# Reshaping a minibinder against a YwqJ-related putative deaminase

Our target was a YwqJ-related putative deaminase from Streptomyces, or possibly one domain of it: MHNCGVTTAARAEADVASQVRPPKARPAVAEALQLPSGQIYSSPSIRGTPPVLHPIVQDILDAIPTSERGVGHGSCGLAVCVSRALTEGHNPTGSSAAAVIIRGSTDNSMHGFPVGPCNSCVALEDAFDLDFVTAR

Our starting point was this 86-residue minibinder: MKKKLSEKEKEEKKKEWAEILVKALKENDFEAFKKEARKIVDDQSKYSDRNVGILYALLPLYFPKSPEKRKIRREAKNFLFELYNE

Predicted structure:
Amino acid sequence: MHNCGVTTAARAEADVASQVRPPKARPAVAEALQLPSGQIYSSPSIRGTPPVLHPIVQDILDAIPTSERGVGHGSCGLAVCVSRALTEGHNPTGSSAAAVIIRGSTDNSMHGFPVGPCNSCVALEDAFDLDFVTAR
Amino acid sequence: MKKKLSEKEKEEKKKEWAEILVKALKENDFEAFKKEARKIVDDQSKYSDRNVGILYALLPLYFPKSPEKRKIRREAKNFLFELYNE
């Protein structure tokens, strides 16, 4: 089976976030996680106050050396998605994930385009053996 | 007990833990992996909250992904999930 469901969920999230004004408040990336069971979570990156993350997720992110942390460390949508799954008692190991670009118009050619994981997302991908969908 | 570990000593301990766990995985010895992981988590709980998340972070640093080890890698992570929920 192909992973159209997780990418579609990320794009739906991006479409919602595209409406955010002013542009500086708009998240740059939307992400989704699909558990092996088929259950899907999605979230844009979090602007402003960092989200409260599940303790396991926080431990994984804390293990990233300070010098390797990006600007949005701890605020990516995938961290939120994995945290939600764990909080609900689900095991995210082996889930699929997708990330897409958010622009201010759904007609923008870059809007919804696949993007690779940031350092926080790579750490989660490695920790939970996630299958990141980057081919499209 | 004297317990103040420097950041360098903490990193050396994490490396020791990773080497023990990775040895078990390289040998396809999942029972040894479970035994050693439980010992490490029990030892950590003596000083602070359990830190199963750090084991999730360490494994990929010392046991790189490969297709032929996918099954045992996933079994190891499924066990860590179970250990956290005990």

The site combined a hydrophobic patch, formed by target I56, I60, A127 and F128, with an acidic edge at D126, D129 and D131 and a neighboring surface around L86, H90 and N91. The binder met it with helices 3 and 4.

Every structure and binding effect here was a computed, presumably reasonable guess, and nothing was measured. Each variant was built on the working design, the best so far, and its substitutions were carried forward only if predicted binding improved.

## A57->D and R74->S

Binder A57, in helix 3, rested against target I60. Binder R74, in helix 4, formed salt bridges with target D129 and D131 and hydrogen-bonded to the D129 backbone. In simulations, the A57->D and R74->S variant was predicted to bind far less favorably than the working design. No reliable pose emerged. Either a charge beside the hydrophobic patch or the missing salt bridges could have been responsible.

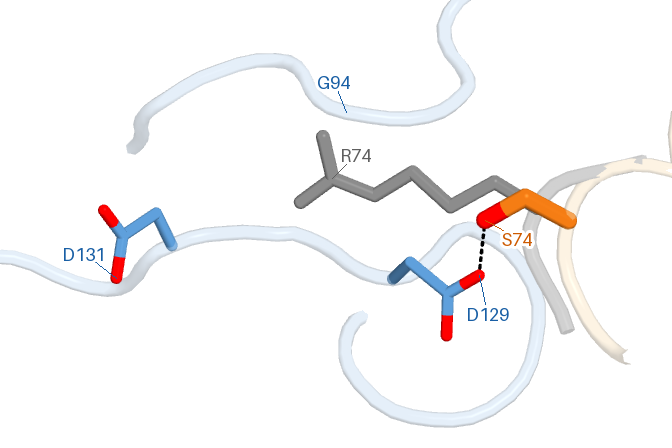
R74->S near target G94, D129 and D131, with the old side chain gray, the new one orange and target residues blue. In every panel, a dashed line is a polar contact in that particular model; a bond that most other predictions lack is treated as absent in the text.

## I54->G and P60->M

Along helix 3, binder I54 grazed target D59, and binder P60 lay against target D126. Predicted binding after I54->G and P60->M was much weaker. The binder could not be placed with confidence. Glycine may have loosened the helix, though its effect could not be separated from methionine's.

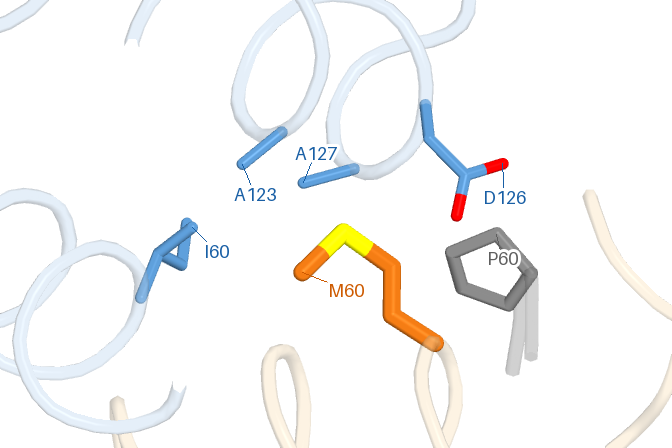
P60->M beside target I60, A123, D126 and A127.

## R73->Y and F81->Y

Over in helix 4, binder R73 made a salt bridge with target D129, while binder F81 nestled against target L86, H90 and N91. With R73->Y and F81->Y, the modelled complex seemed far more loosely bound.

Both tyrosines found hydrogen bonds to the target backbone, Y73 at D126 and Y81 at G89 and H90, and binder R70 took up pairing with D129. However, binder R74 and K77 lost backbone bonds, so the new contacts may have come at the expense of better ones.

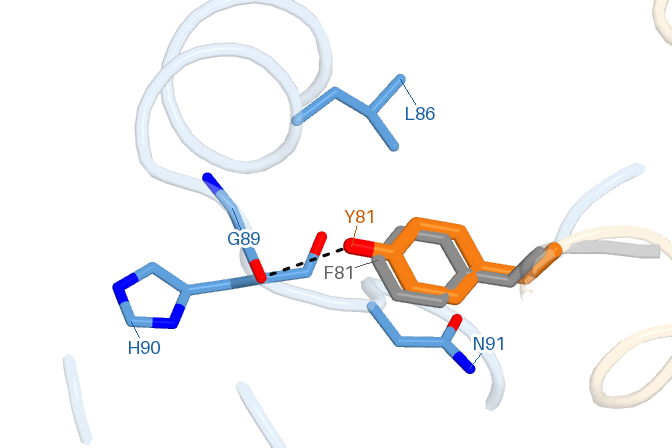
F81->Y beside target L86, G89, H90 and N91.

## Y56->F

Binder Y56, in helix 3, spanned target I56, I60, A127 and F128, and Y56->F removed only its hydroxyl. In simulations, this variant was predicted to bind far less favorably. The ring kept target I60 and F128 but lost I56 and A127, and a new salt bridge from binder K65 to target E125 did not compensate. The hydroxyl probably helped seat the ring across the whole patch.

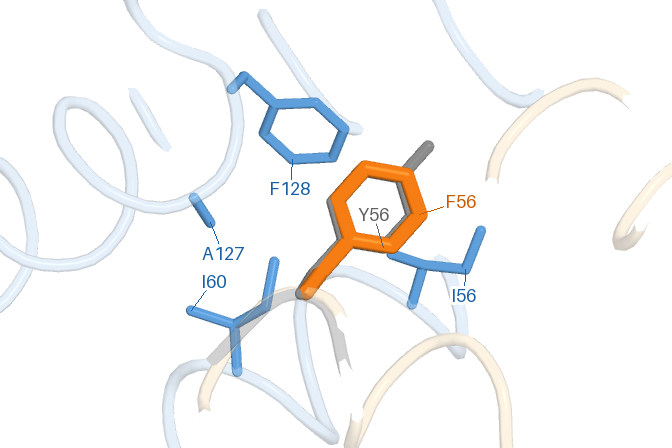
Y56->F among target I56, I60, A127 and F128.

## I54->Y

Here an aromatic ring replaced binder I54, which only brushed target D59. Computed binding after I54->Y was weaker. The tyrosine made no better contact, and elsewhere binder K77 settled against target D129 while binder R74 lost its salt bridge to target D131. The cost may therefore have been indirect.

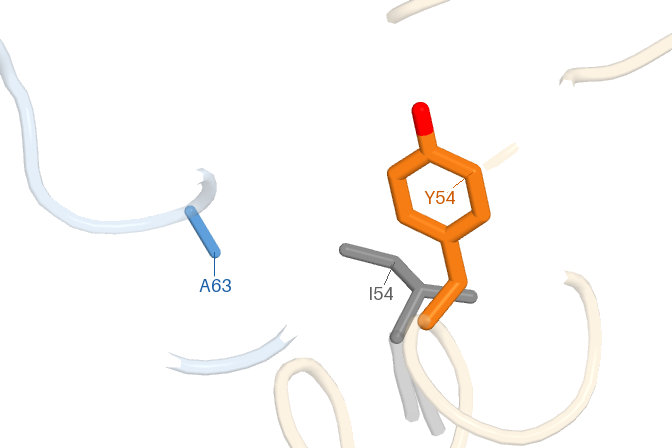
I54->Y with target A63.

## P60->R and K77->Y

Binder P60 touched target D126, while binder K77, in helix 4, leaned on target A127 and hydrogen-bonded to the backbones of D126 and A127. With P60->R and K77->Y, the predicted complex seemed about as tightly bound, and neither substitution was kept.

R60 reached target A123 and formed a salt bridge with D126. Y77 stayed against A127 without the hydrogen bonds, and binder R73 and R74 lost salt bridges as R70 gained one. Gains and losses plausibly cancelled.

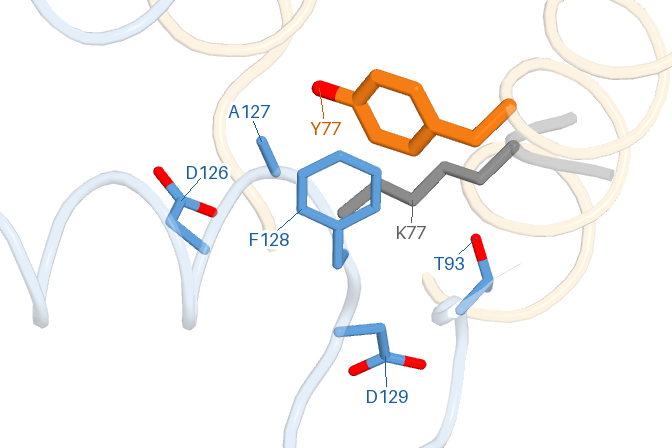
K77->Y near target T93 and D126 through D129.

## I54->S and F81->Y

Binder I54 skimmed target D59, and binder F81 covered target L86, H90 and N91. The simulated I54->S and F81->Y variant was expected to bind far less favorably than the working design. Y81 again hydrogen-bonded to the target backbone, but binder Y84 came away from target H54 and I56. Satisfying the new hydroxyl may have shifted helix 4, although F81->Y was never tested alone.

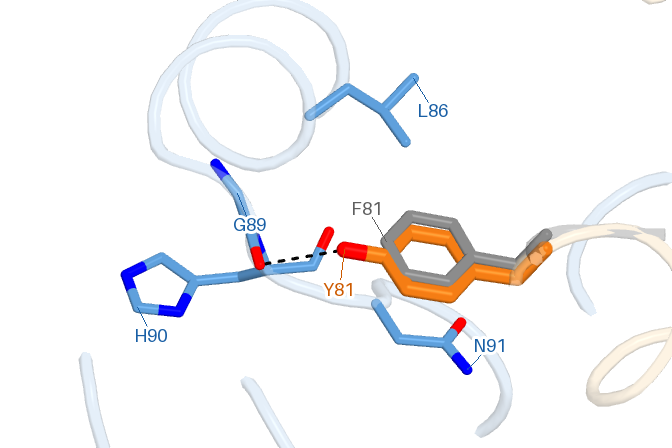
F81->Y against target L86, G89, H90 and N91.

## P60->K and R74->K

Lysines replaced binder P60, beside target D126, and binder R74, which bridged target D129 and D131. Binding after P60->K and R74->K was predicted to be much weaker. K60 touched target A123 and D126, but K74 held no lasting contact. Charge alone apparently did not suffice at 74, where arginine offered more reach and richer hydrogen bonding.

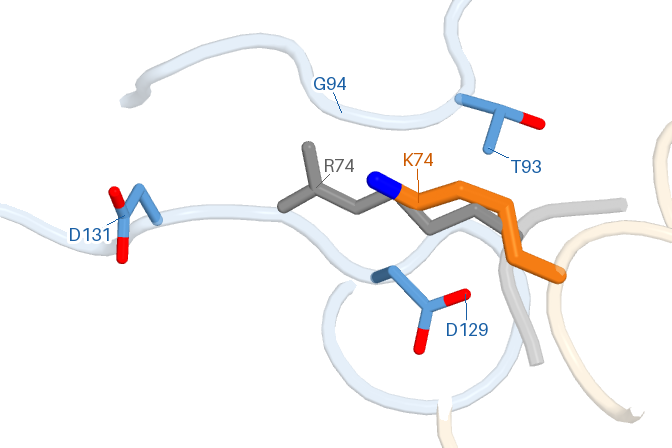
R74->K near target T93, G94, D129 and D131.

## G53->K

Binder G53, in helix 3, sat just within reach of target I56, D59 and I60. With G53->K, the computed complex seemed far more loosely bound. There was no trustworthy pose to inspect, but a charged side chain may have been hard to accommodate so near the hydrophobic patch.

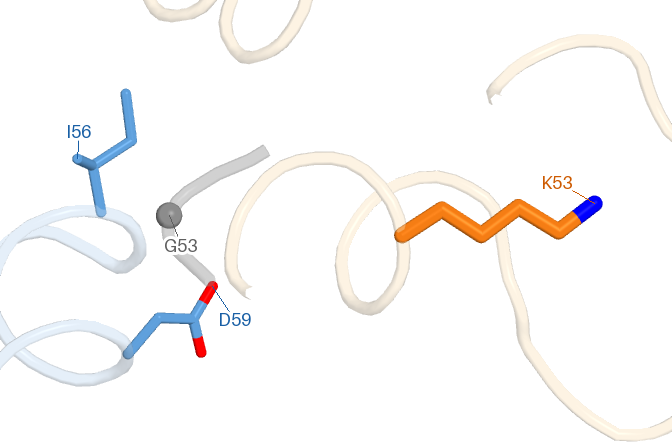
G53->K laid onto the earlier design's pose, near target I56 and D59.

## N51->K and K77->M

Binder N51, in a loop, had no stable partner on the target, whereas binder K77 held the backbone of target D126 and A127. In simulations, the N51->K and K77->M variant was predicted to bind less favorably. K51 found no partner either. M77 still touched A127 but could not donate those hydrogen bonds, and binder R73 and R74 lost salt bridges. New ones from binder K65 and R70 to target D129 apparently fell short of replacing them.

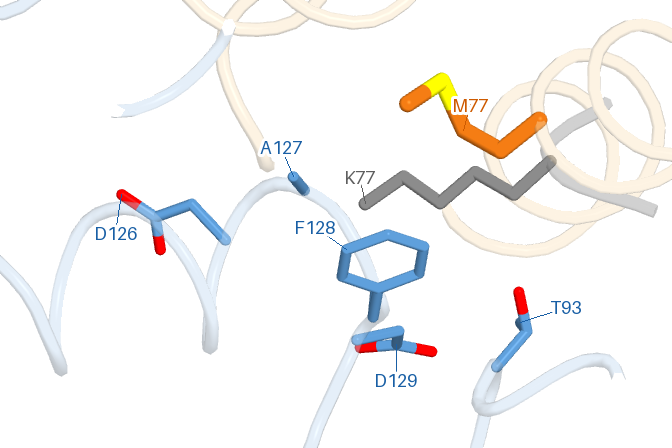
K77->M near target T93 and D126 through D129.

## K77->F

This time binder K77, with its backbone bonds to target D126 and A127, was changed alone. Predicted binding after K77->F was much weaker. The ring kept only the contact with A127. Binder R70 displaced R73 as the salt-bridge partner of target D129, and binder R74 lost its hold on the D129 backbone and on target D131. A rigid, bulky group here probably disturbed the neighboring arginines.

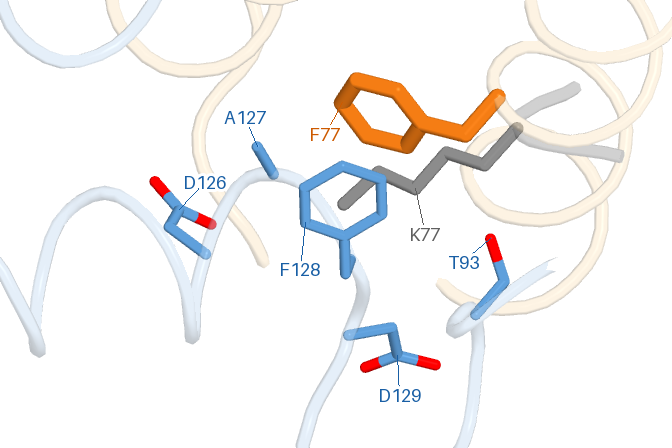
K77->F near target T93 and D126 through D129.

## P60->A and K77->A

Alanines replaced binder P60, against target D126, and binder K77, bonded to target D126 and A127. With P60->A and K77->A, the modelled complex seemed more tightly bound, and this variant became the working design.

A60 fitted against target A123, D126 and A127, while A77 met target T93. Binder V52, L61 and K65 also gained contact with target I56, A63 and D126, respectively. Lysine's hydrogen bonds were thus dispensable in this setting. Small side chains may have let the surfaces settle together, and alanine generally suits a helix better than proline, but neither substitution could be credited alone.

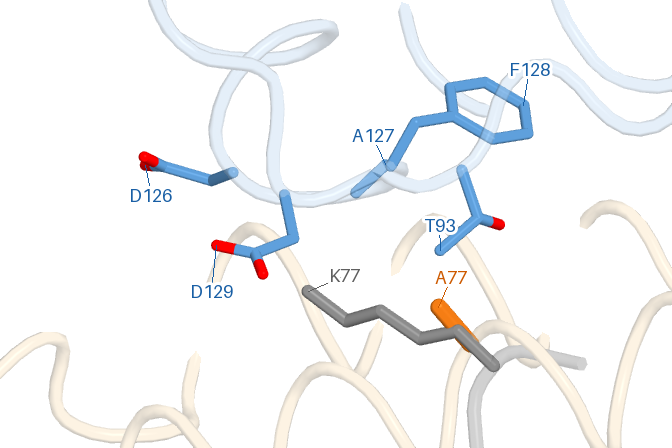
K77->A near target T93 and D126 through D129.

## Q44->M

Binder Q44 lay in helix 2, without any persistent target contact. In simulations, the Q44->M variant was predicted to bind more favorably, and it was carried forward.

M44 did not engage the target either. Binder K65, in a loop, now lay along target E125 and made backbone hydrogen bonds with D126 and L130, while some packing by binder V52, A60 and K65 was lost. Methionine may have adjusted the binder's own fold, but the contacts gave no direct explanation.

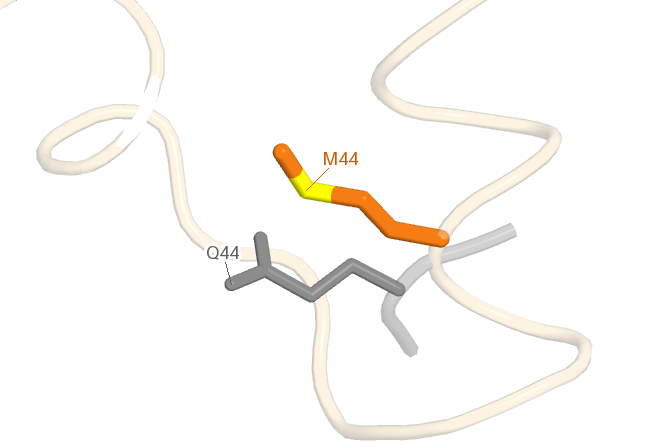
Q44->M, with no target residue close enough to draw.

## R70->K

By now binder R70, in helix 4, pressed against target D129 and formed salt bridges with D129 and D131. Computed binding after R70->K was about the same, so the working design stood. Lysine lost the packing but kept the salt bridges, suggesting that charge was what mattered here.

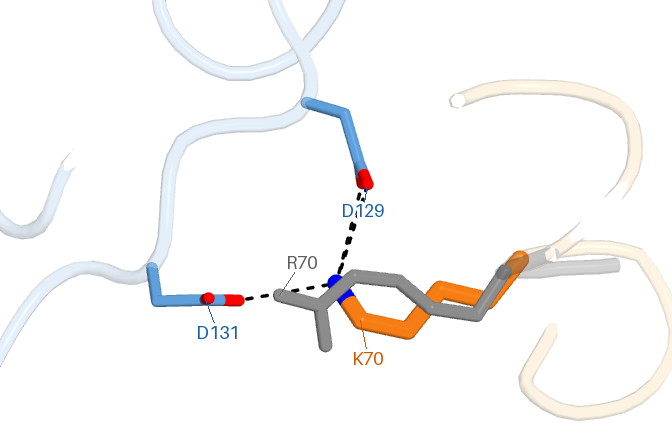
R70->K facing target D129 and D131.

## A57->L and A77->S

Binder A57 touched target I60, and binder A77 now rested on target T93 and F128. With A57->L and A77->S, the predicted complex seemed far more loosely bound. L57 met target A63 instead of I60, and S77 hydrogen-bonded to target T93 and the A127 backbone. Binder A60 and K65 left target A123 and E125 for D126. Either added bulk or added polarity could have upset a close fit.

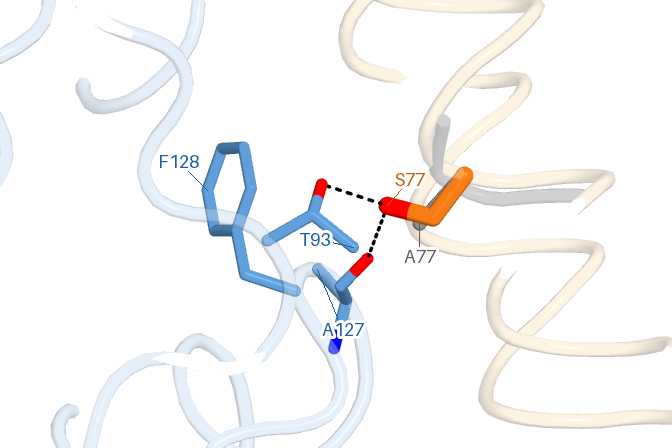
A77->S beside target T93, A127 and F128.

## W17->Y and R70->K

Binder W17, in helix 1, had no sustained contact with the target, while binder R70 paired with target D129 and D131. The simulated W17->Y and R70->K variant was expected to bind more favorably and became the working design.

K70 preserved the salt bridges. Target D59 gave up a hydrogen bond with binder N51 for a salt bridge with binder R50 and packing with R50 and I54. Because R70->K alone had changed little, the gain pointed to W17->Y, perhaps acting through the packing of the binder's helices.

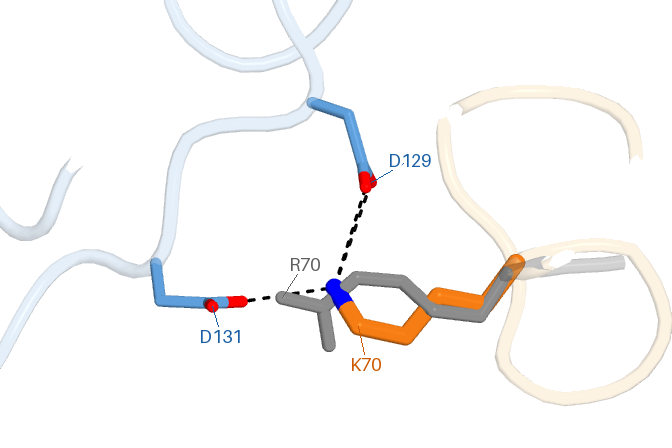
R70->K alongside target D129 and D131.

## L61->I

Binder L61, in helix 3, leaned against target A63. Binding after L61->I was expected to be much weaker. No dependable pose was found. Isoleucine matches leucine in size but branches nearer the backbone, which may have strained the helix or spoiled its fit.

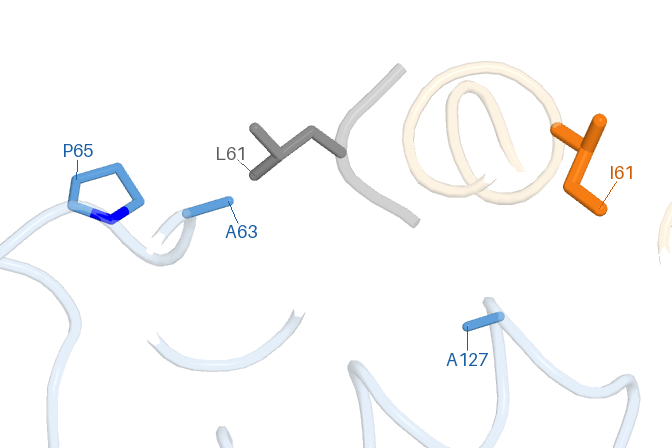
L61->I laid onto the earlier design's pose, near target A63, P65 and A127.

## P64->A and K70->Y

Binder P64, in a loop, lightly touched target D126, and binder K70 bridged target D129 and D131. With P64->A and K70->Y, the modelled complex seemed far more loosely bound.

Neither new residue held on to the target. Binder R73 gained salt bridges with target D126 and D129, but binder I54, A57 and K65 lost contacts. Removing the charge at 70 was a likely cause, though a more flexible loop could also have contributed.

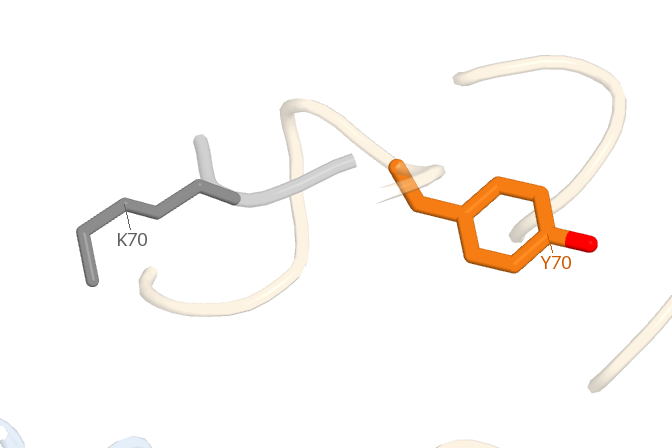
K70->Y, with the old binder laid onto the new pose and no target residue near enough to draw.

## G53->M and I54->M

Binder G53 lay at the fringe of target I56, D59 and I60, and binder I54 rested on D59. In simulations, the G53->M and I54->M variant was predicted to bind less favorably. M53 packed against target P55, I56 and D59, but M54 only grazed D59. Binder Y56 lost target A127, and binder L61 lost target A63, so the extra bulk may have levered helix 3 away.

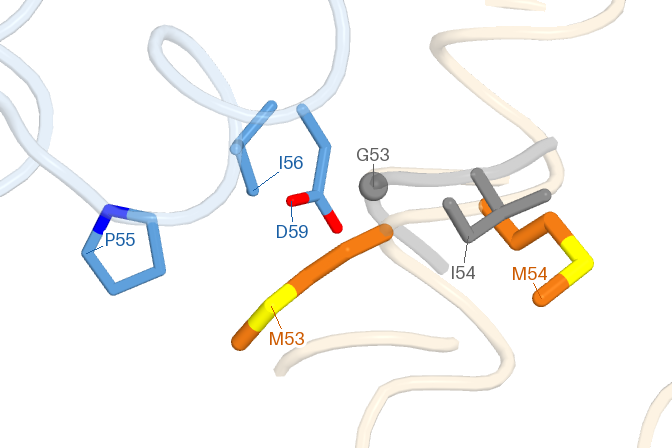
G53->M and I54->M near target P55, I56 and D59.

## The design with W17->Y, Q44->M, P60->A, R70->K and K77->A

The best design overall carried these five substitutions and was predicted to bind far better than the starting one, with a confidently modelled interface.

Its sequence was: MKKKLSEKEKEEKKKEYAEILVKALKENDFEAFKKEARKIVDDMSKYSDRNVGILYALLALYFPKSPEKKKIRREAANFLFELYNE

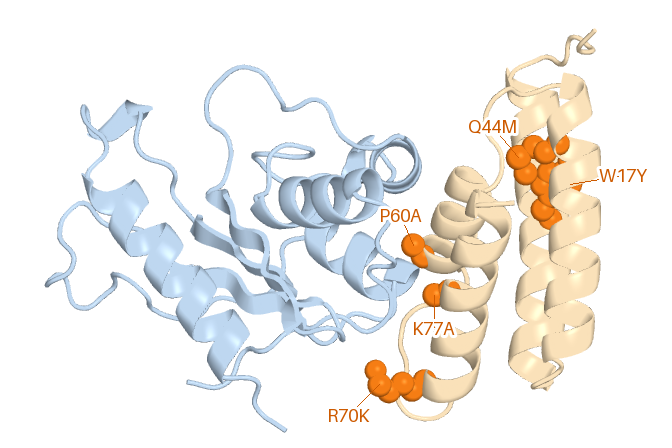
The whole final complex, with the target pale blue, the binder pale orange and side chains that differ from the start as orange spheres.

So what did this target want from a binder? On its hydrophobic patch, the predictions favored tyrosine at binder position 56, supported by alanines at 57, 60 and 77 and leucine at 61. Binder F81 covered the surface around target L86, binder N78 hydrogen-bonded to target N91, and binder Y84 met target H54 and I56, although N78 and Y84 were never varied.

Along the target's acidic E125, D129 and D131, the predictions favored positive side chains: binder K65, lysine or arginine at 70, and arginines at 73 and 74. Binder R50 similarly complemented target D59. Away from the interface, binder Y17 and M44 appeared to help indirectly.

The predictions argued against phenylalanine at binder 56 or 77, lysine at 53, tyrosine at 54 and isoleucine at 61. Less certainly, since these substitutions came in pairs, they also disfavored bulk or charge at 57, tyrosine at 81, and removing the positive charges at 70, 73 or 74.